# Design review: a minibinder against the NigD-like protein of Alistipes

The target is a NigD-like protein from Alistipes, possibly a single domain of it: MDIMKKFGLFLIAAIAVTAFTSCNDDDGGEPLRTLITTVRTLDGGDYYFQRDNGETLYPGNKSRVPGYKPDPDKTQRVIIWFTLQNGIADYDYNIDLYFVENIYTGTSEIVTDAARLEELGSAKTGFQSNTFNLTKEWLTFYALYPVSDNSKHTFTVIVNEVKDEGEKGDGGAEQSEAAETDYLQLELRHNPGGDTQGYTDGYYVSFDLTPLAERLEGKKGVVLHIETNKNGPQEIKLDLLQKK

The starting design is a minibinder of 73 residues: SSRKEILSLFPNPEEAVKLLQILLKNLKDDLKETKEKLKKEKSKKERKALKRKIKDLENNIEIVKELIRAARQ

Co-folded model of the target and the binder:
Amino acid sequence: MDIMKKFGLFLIAAIAVTAFTSCNDDDGGEPLRTLITTVRTLDGGDYYFQRDNGETLYPGNKSRVPGYKPDPDKTQRVIIWFTLQNGIADYDYNIDLYFVENIYTGTSEIVTDAARLEELGSAKTGFQSNTFNLTKEWLTFYALYPVSDNSKHTFTVIVNEVKDEGEKGDGGAEQSEAAETDYLQLELRHNPGGDTQGYTDGYYVSFDLTPLAERLEGKKGVVLHIETNKNGPQEIKLDLLQKK
Amino acid sequence: SSRKEILSLFPNPEEAVKLLQILLKNLKDDLKETKEKLKKEKSKKERKALKRKIKDLENNIEIVKELIRAARQ
């Protein structure tokens, strides 16, 4: 079973609600679709979207979102709602774009300094278990946390290489590193920026894994470590999705 | 249950309704524009394509209306 298709169907399946009405009997129609993608900027304020599998969607009609202006100097992940149109040269899909909204777009880093670890935060963070998607470039999932002002929260995915002289030198050395070397060990860090008194709410978060590209080379996937309030520490094992 | 899966993408009901109303407005604006294009279009082939788009927009508008109603529950 292809995990990528399962996650892709989850994100797209939200649109397929029309499939069980009498409209299905006509000619199949062009359903409204939704995806999480990366916006790519072009000259003159133009843009397109790239799926995590590498496929490209050019919004040949973006007249319904005339105010959307991606920052050409920043990488940004977005939720889009659209319908497919007739093809266009140089892109995999041409679309009618009806909605675009930025989602949290974080980065990743290798951390060797305990002060940096503290700076990145250690607040607990929940997740919705069937929402994870992993490629070489992007780790995406639905995060759950107390929040009243989401603009104060930052999240970072790290490879933790902070040395702790008193903790795990012996234990880690004895384990079979060959088995664990197939999967890169990652941690989620959460800095709520003082915003700890809100109700628990959920948001998609995406992390640019490009800074970890050398560490991901040759790996089958990752193990993401998340400190959760309800269930304590959790380890989420994710296989890398194959590119198209 | 498909509506339940769709609404899980929008965890806060109030924010979900707000975002879905924006989507609904954009679909309705496109429907209006497409109907105006159909009035002016003389090509048989292009008129057929516009009528197909109108049907698709009407279907998608009803879905979003259902999502808004479900989110308000």

The site is a patch of target strands bearing the aromatic residues Trp81, Tyr98 and Phe99, bordered by a loop carrying Arg64 and another running from Gly29 to Leu32. The binder's helix 2 lies across the aromatic patch and reaches Arg64. Its helix 3 meets the Gly29 to Leu32 loop and target Asp96, while the loop after helix 1 approaches target Tyr142.

All structures and effects on binding described here come from computation, not measurement. Each step makes one mutation in the incumbent, the best design so far, and is judged against it.

## Helix 2, the binder loop and the aromatic patch

Step 1 makes N26Q in helix 2, and predicted binding is much weaker. Binder Asn26 hydrogen-bonds to the backbone of target Arg64 and Tyr98 and rests against Arg64. With glutamine, the binder cannot be placed reliably. The amide group is the same but sits one carbon farther out, which suggests that these backbone partners demand a precise reach. Asn26 stays.

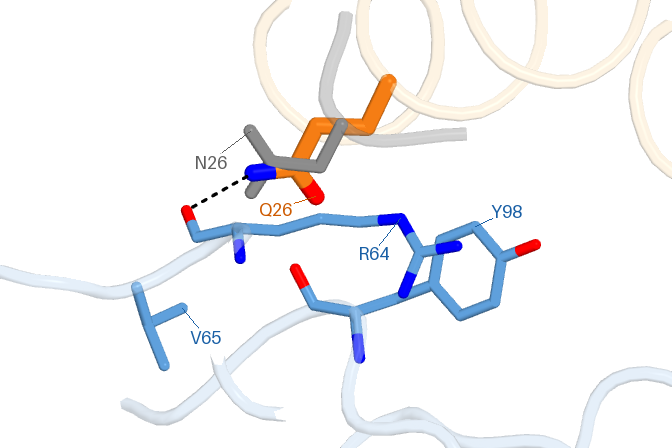
N26Q beside target Arg64, Val65 and Tyr98, with the old side chain in gray, the new one in orange and target residues in blue. In every panel, a dashed line is a polar contact in that particular model; the text goes by what most predictions agree on, which may be fewer bonds.

Step 2, L23I in helix 2, comes out ahead in the prediction and becomes the incumbent. Leucine contacts target Leu32, Trp81 and Tyr98, whereas isoleucine sits against Trp81 and Phe99. As the binder resettles, its Asn60 gains a contact with target Pro31, its Phe10 leaves target Trp81, and its Leu27 leaves target Leu32. Isoleucine branches closer to the backbone and may fit the aromatic surface better, though the benefit could also lie in the wider rearrangement.

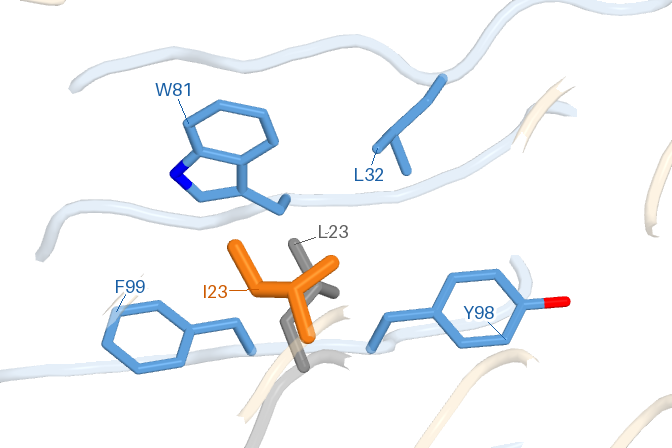
L23I with target Leu32, Trp81, Tyr98 and Phe99.

In step 3, the loop mutation F10V is expected to hurt. In the incumbent, binder Phe10 lies against target Phe7, near the start of that chain. Valine finds no lasting partner, and the binder moves. A small branched side chain probably lacks the reach and surface that the ring offers from this loop, so Phe10 is retained.

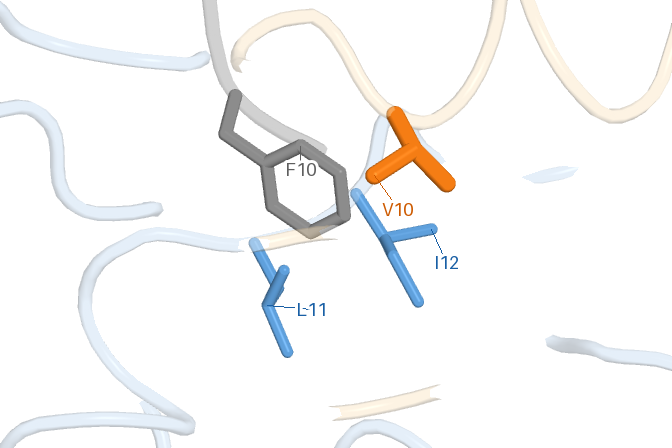
F10V near target Leu11 and Ile12, with the old binder laid onto the new pose.

Step 4 puts L27Y in helix 2, and computed binding goes down sharply. Binder Leu27 makes a nonpolar contact with target Tyr98, while the tyrosine variant yields no trustworthy arrangement of the complex. A plausible reading is that a rigid ring with a hydroxyl is too bulky for this space. The mutation is dropped.

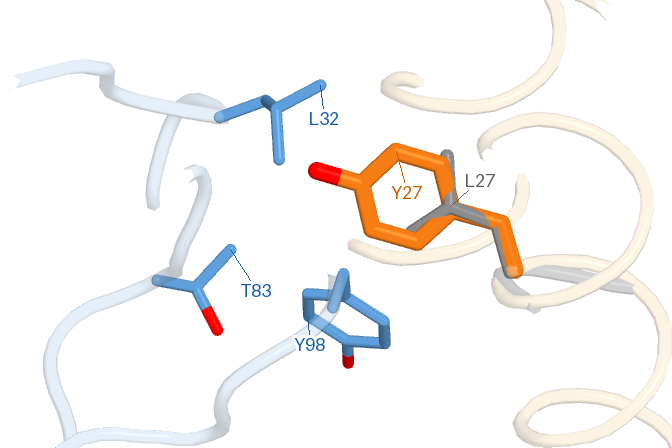
L27Y laid onto the earlier design's pose, with target Leu32, Thr83 and Tyr98.

## Helix 3 and contacts with the target backbone

With I63Y in helix 3, the step 5 variant is predicted to bind more tightly. Binder Ile63 only grazes target Thr18, and the tyrosine has no consistent contact with the target, although the binder's position changes. The contacts do not explain the gain. The incumbent now carries L23I and I63Y.

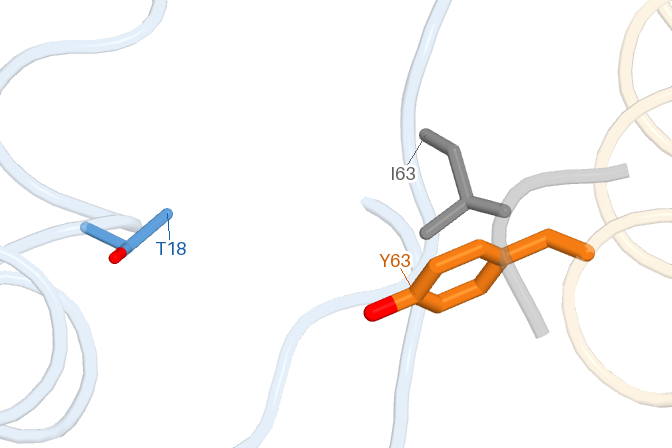
I63Y shown with target Thr18.

Step 6, N60M in the same helix, comes out far behind in the prediction. Binder Asn60 hydrogen-bonds to the backbone of target Glu30 and Leu32 and nestles against Pro31 and Leu32. With methionine, the placement of the binder becomes uncertain. Methionine offers nonpolar surface but lacks the amide's donor and acceptor, so the lost hydrogen bonds are the likely cause. Asn60 stays.

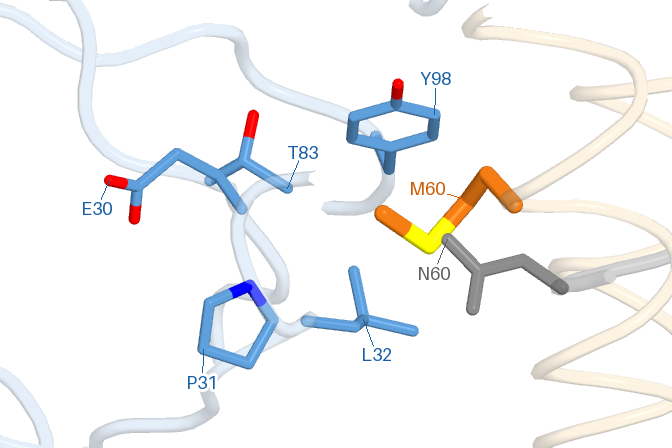
N60M among target Glu30, Pro31, Leu32, Thr83 and Tyr98.

Step 7 makes N26D in helix 2, which is expected to hurt badly. Aspartate still touches target Arg64 but loses the hydrogen bonds to the Arg64 and Tyr98 backbone, along with the packing against Tyr98. In the altered pose, binder Tyr63 meets target Val17, while binder Pro11 and Leu19 part from target Tyr142 and Trp81, respectively. Aspartate has asparagine's length, but its charged side chain cannot donate a hydrogen bond. Together with N26Q, this suggests that the position needs both the amide and the short reach. The incumbent stands.

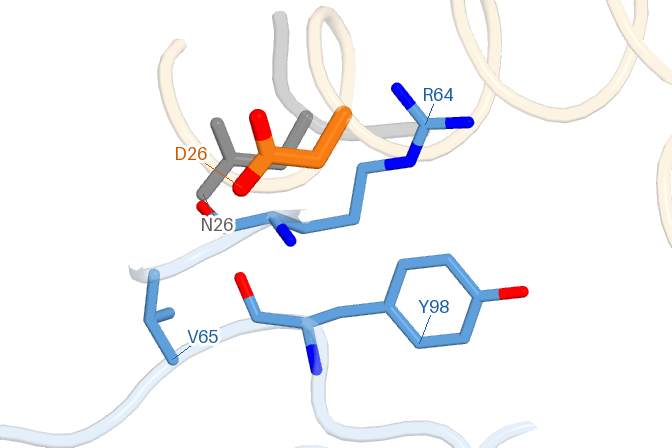
N26D with target Arg64, Val65 and Tyr98.

## Around the rim of the interface

Step 8, S8A in helix 1, leaves predicted binding about the same. Serine brushes target Gln128, and alanine makes similarly faint contact with target Phe7 and Tyr142. The binder adjusts so that its Pro11 moves from target Tyr142 to Tyr203 and its Leu19 loses target Trp81. The serine hydroxyl appears to matter little here, and the mutation is not carried forward.

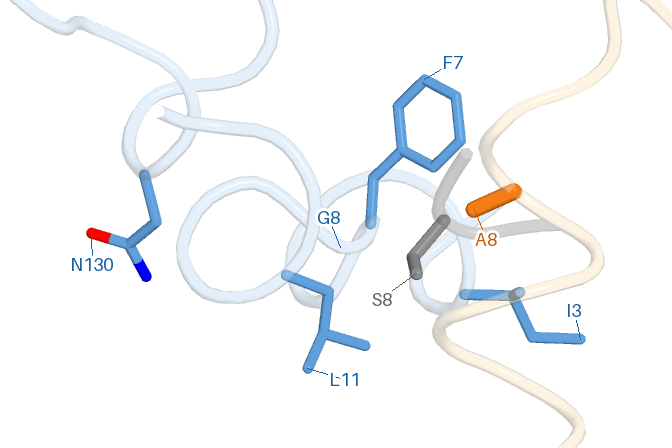
S8A with target Ile3, Phe7, Gly8, Leu11 and Asn130.

In step 9, E33S in helix 2 sends computed binding far down. Binder Glu33 forms a salt bridge with target Arg64, whereas the short, neutral serine holds on to nothing. The repositioned binder also loses its Pro11 contact with target Tyr142 and its Leu19 contact with target Trp81. Those also disappear with S8A at no evident cost, so the missing salt bridge is the likelier explanation. Glu33 is kept.

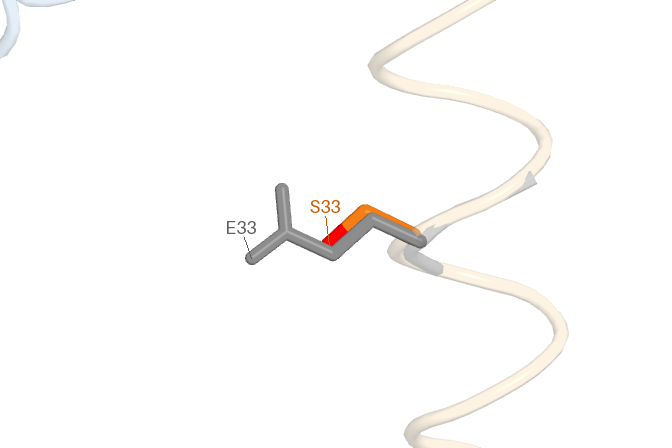
E33S with the old binder laid onto the new pose and no target residue close enough to draw.

Step 10 introduces N12T in the binder loop, and the variant is predicted to bind much more weakly. Binder Asn12 hydrogen-bonds to target Asp201, which threonine scarcely reaches. The binder moves, and its Pro11 loses target Tyr142. Threonine can donate a hydrogen bond, but its hydroxyl probably lies too close to the backbone to serve this carboxylate. The incumbent is unchanged.

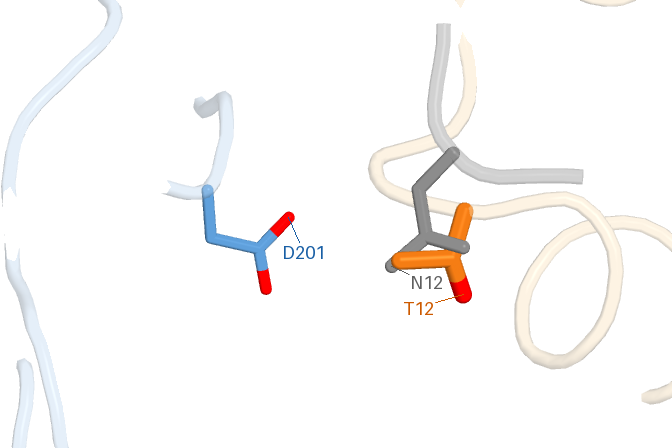
N12T beside target Asp201.

Step 11, N59Y in helix 3, comes out behind in the prediction and is set aside. Neither side chain keeps up a contact with the target. The binder does sit differently, but the contacts give no reason for the loss.

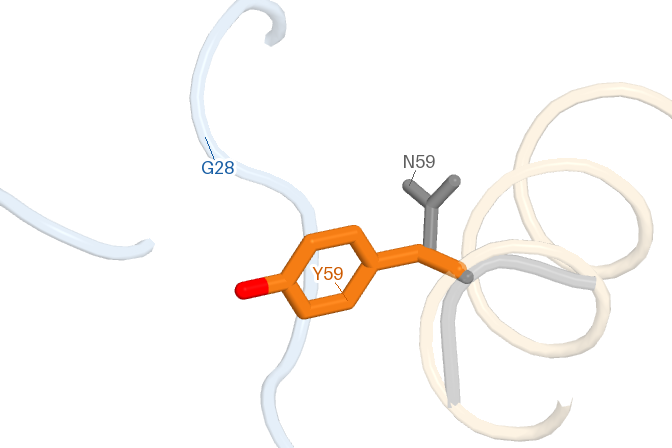
N59Y shown with target Gly28.

## The helix faces toward target Phe99, Leu32 and Trp81

For I22Y in helix 2, step 12, predicted binding is weaker. Both isoleucine and tyrosine lie against target Phe99, with the binder displaced in the variant. The larger ring may be harder to accommodate, though the unchanged partner leaves the cause open. An aromatic residue on the target does not necessarily call for another opposite it, and Ile22 remains.

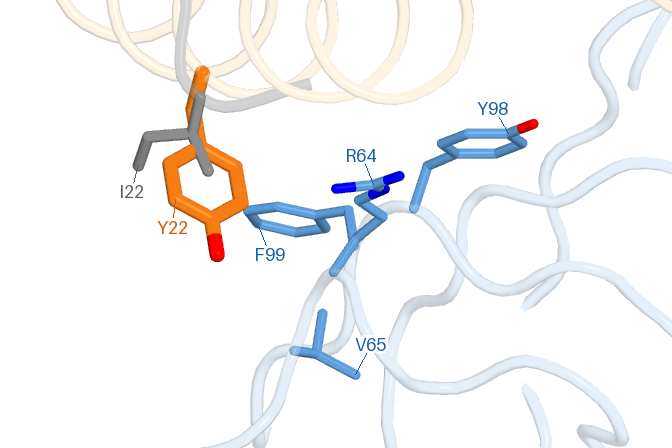
I22Y with target Arg64, Val65, Tyr98 and Phe99.

Step 13 tries L27M in helix 2 and comes out roughly level in the prediction. Methionine keeps leucine's contact with target Tyr98 and adds target Leu32, while a change in pose takes binder Leu19 off target Trp81. Set beside L27Y, this suggests that the position accepts an aliphatic chain of about leucine's size more readily than a ring. The incumbent keeps Leu27.

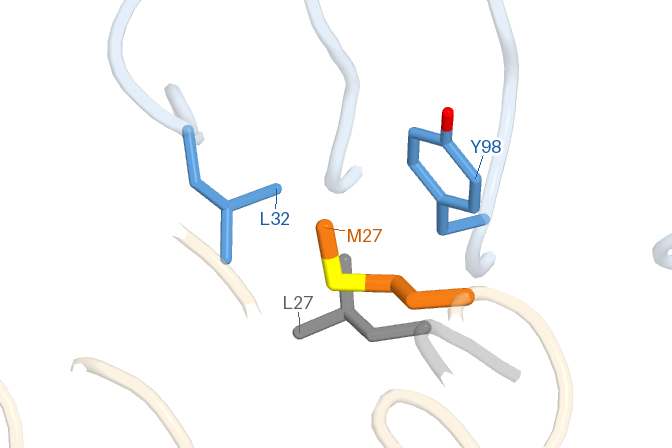
L27M beside target Leu32 and Tyr98.

Step 14 makes N60L in helix 3, and computed binding drops steeply. Leucine is close to asparagine in shape, but its side chain cannot hydrogen-bond to the backbone of target Glu30 and Leu32, and no dependable pose emerges. Methionine and leucine fare alike, which strengthens the inference that this target loop needs a polar partner. Asn60 is again retained.

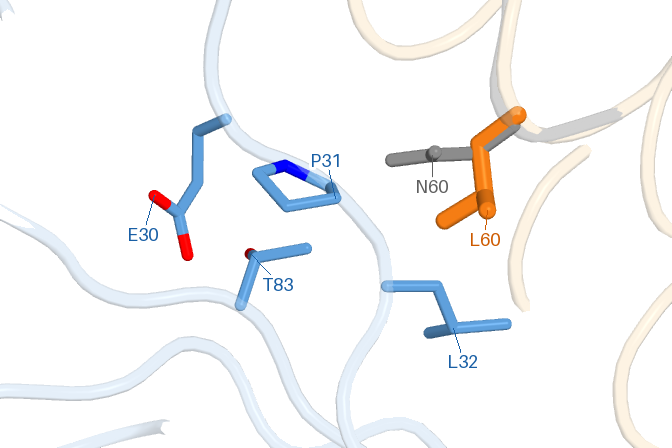
L60 of the N60L variant laid onto the earlier design's pose, with target Glu30, Pro31, Leu32 and Thr83.

In step 15, L20K in helix 2 is expected to hurt. Binder Leu20 has only a glancing contact with target Trp81, and lysine has no persistent one. The binder reorients, bringing its Leu67 against Trp81. A charge may be unwelcome beside this nonpolar surface, or leucine may help hold the binder's helices together, but so faint a contact cannot settle the matter. The mutation is discarded.

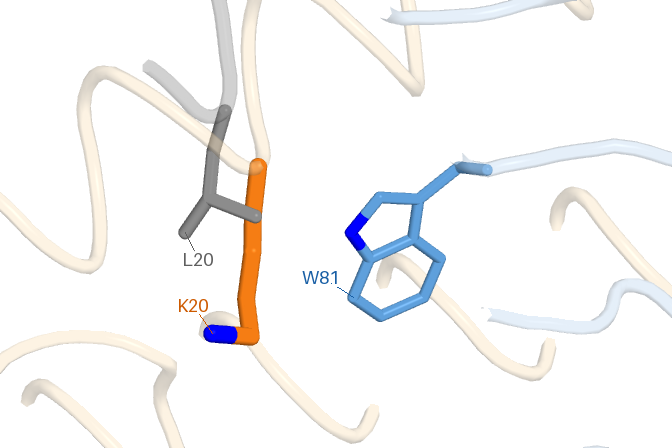
L20K shown with target Trp81.

## The binder loop and the start of helix 2

Step 16 places N12R in the loop, with no appreciable change in predicted binding. Asparagine's hydrogen bond to target Asp201 becomes a salt bridge as the binder adjusts. Taken with N12T, this implies that the position needs a donor able to reach the carboxylate, whether neutral or charged. The incumbent keeps Asn12.

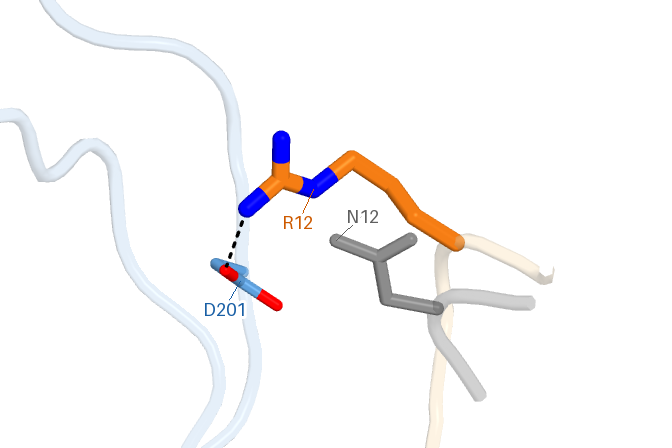
N12R beside target Asp201.

Step 17 makes L19S in helix 2, and computed binding goes up. Leucine contacts target Trp81 and Phe99, while serine keeps only Phe99. In the new pose, binder Leu9 settles against target Thr34 and Tyr204, and the backbone of binder Phe10 hydrogen-bonds to target Tyr142, which binder Pro11 leaves. The smaller side chain may let the neighbouring loop seat more closely, making the benefit indirect. L19S joins the incumbent.

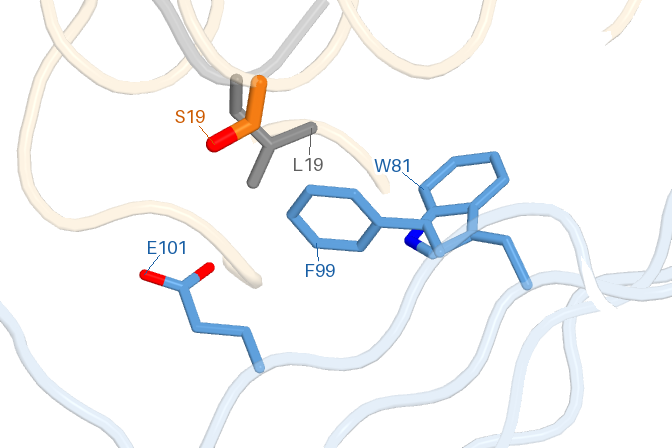
L19S with target Trp81, Phe99 and Glu101.

## The whole interface

The best design overall carries L19S, L23I and I63Y, and is predicted to bind much more tightly than the start: SSRKEILSLFPNPEEAVKSLQIILKNLKDDLKETKEKLKKEKSKKERKALKRKIKDLENNIEYVKELIRAARQ

Its interface is modelled with confidence. Binder Ile6, Phe10, Leu20, Ile23 and Leu67 gather around target Trp81, and binder Ser19, Ile22 and Ile23 cover target Phe99. Binder Leu9 lies against target Thr34, Ile79 and Tyr204, while binder Pro11 touches target Tyr203 and shares a backbone hydrogen bond with target Gly202.

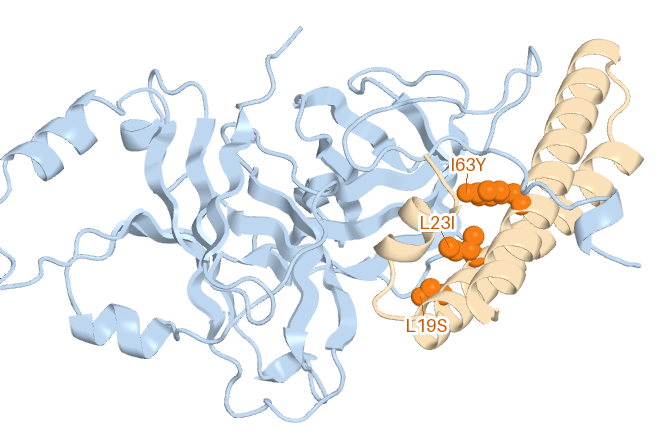
The final complex, with the target in pale blue, the binder in pale orange and the side chains that differ from the start as orange spheres.

The predictions favor a nonpolar centre surrounded by precisely placed polar groups. On the binder, that means asparagine at 26 and 60 to bond with the target backbone, glutamate at 33 to pair with target Arg64, and asparagine or arginine at 12 to reach target Asp201. Binder Asp30, Lys53 and Asp56 also make polar contacts, but no step tests them.

For the nonpolar contacts, the predictions favor isoleucine at binder positions 22 and 23, leucine at 20, leucine or methionine at 27, and phenylalanine at 10. They also prefer serine to leucine at 19 and, for unclear reasons, tyrosine to isoleucine at 63. The changes to avoid, as computed, are tyrosine at 22, 27 or 59, lysine at 20, valine at 10, and above all any that alter the reach or chemistry at 12, 26, 33 or 60 enough to break their polar links to the target.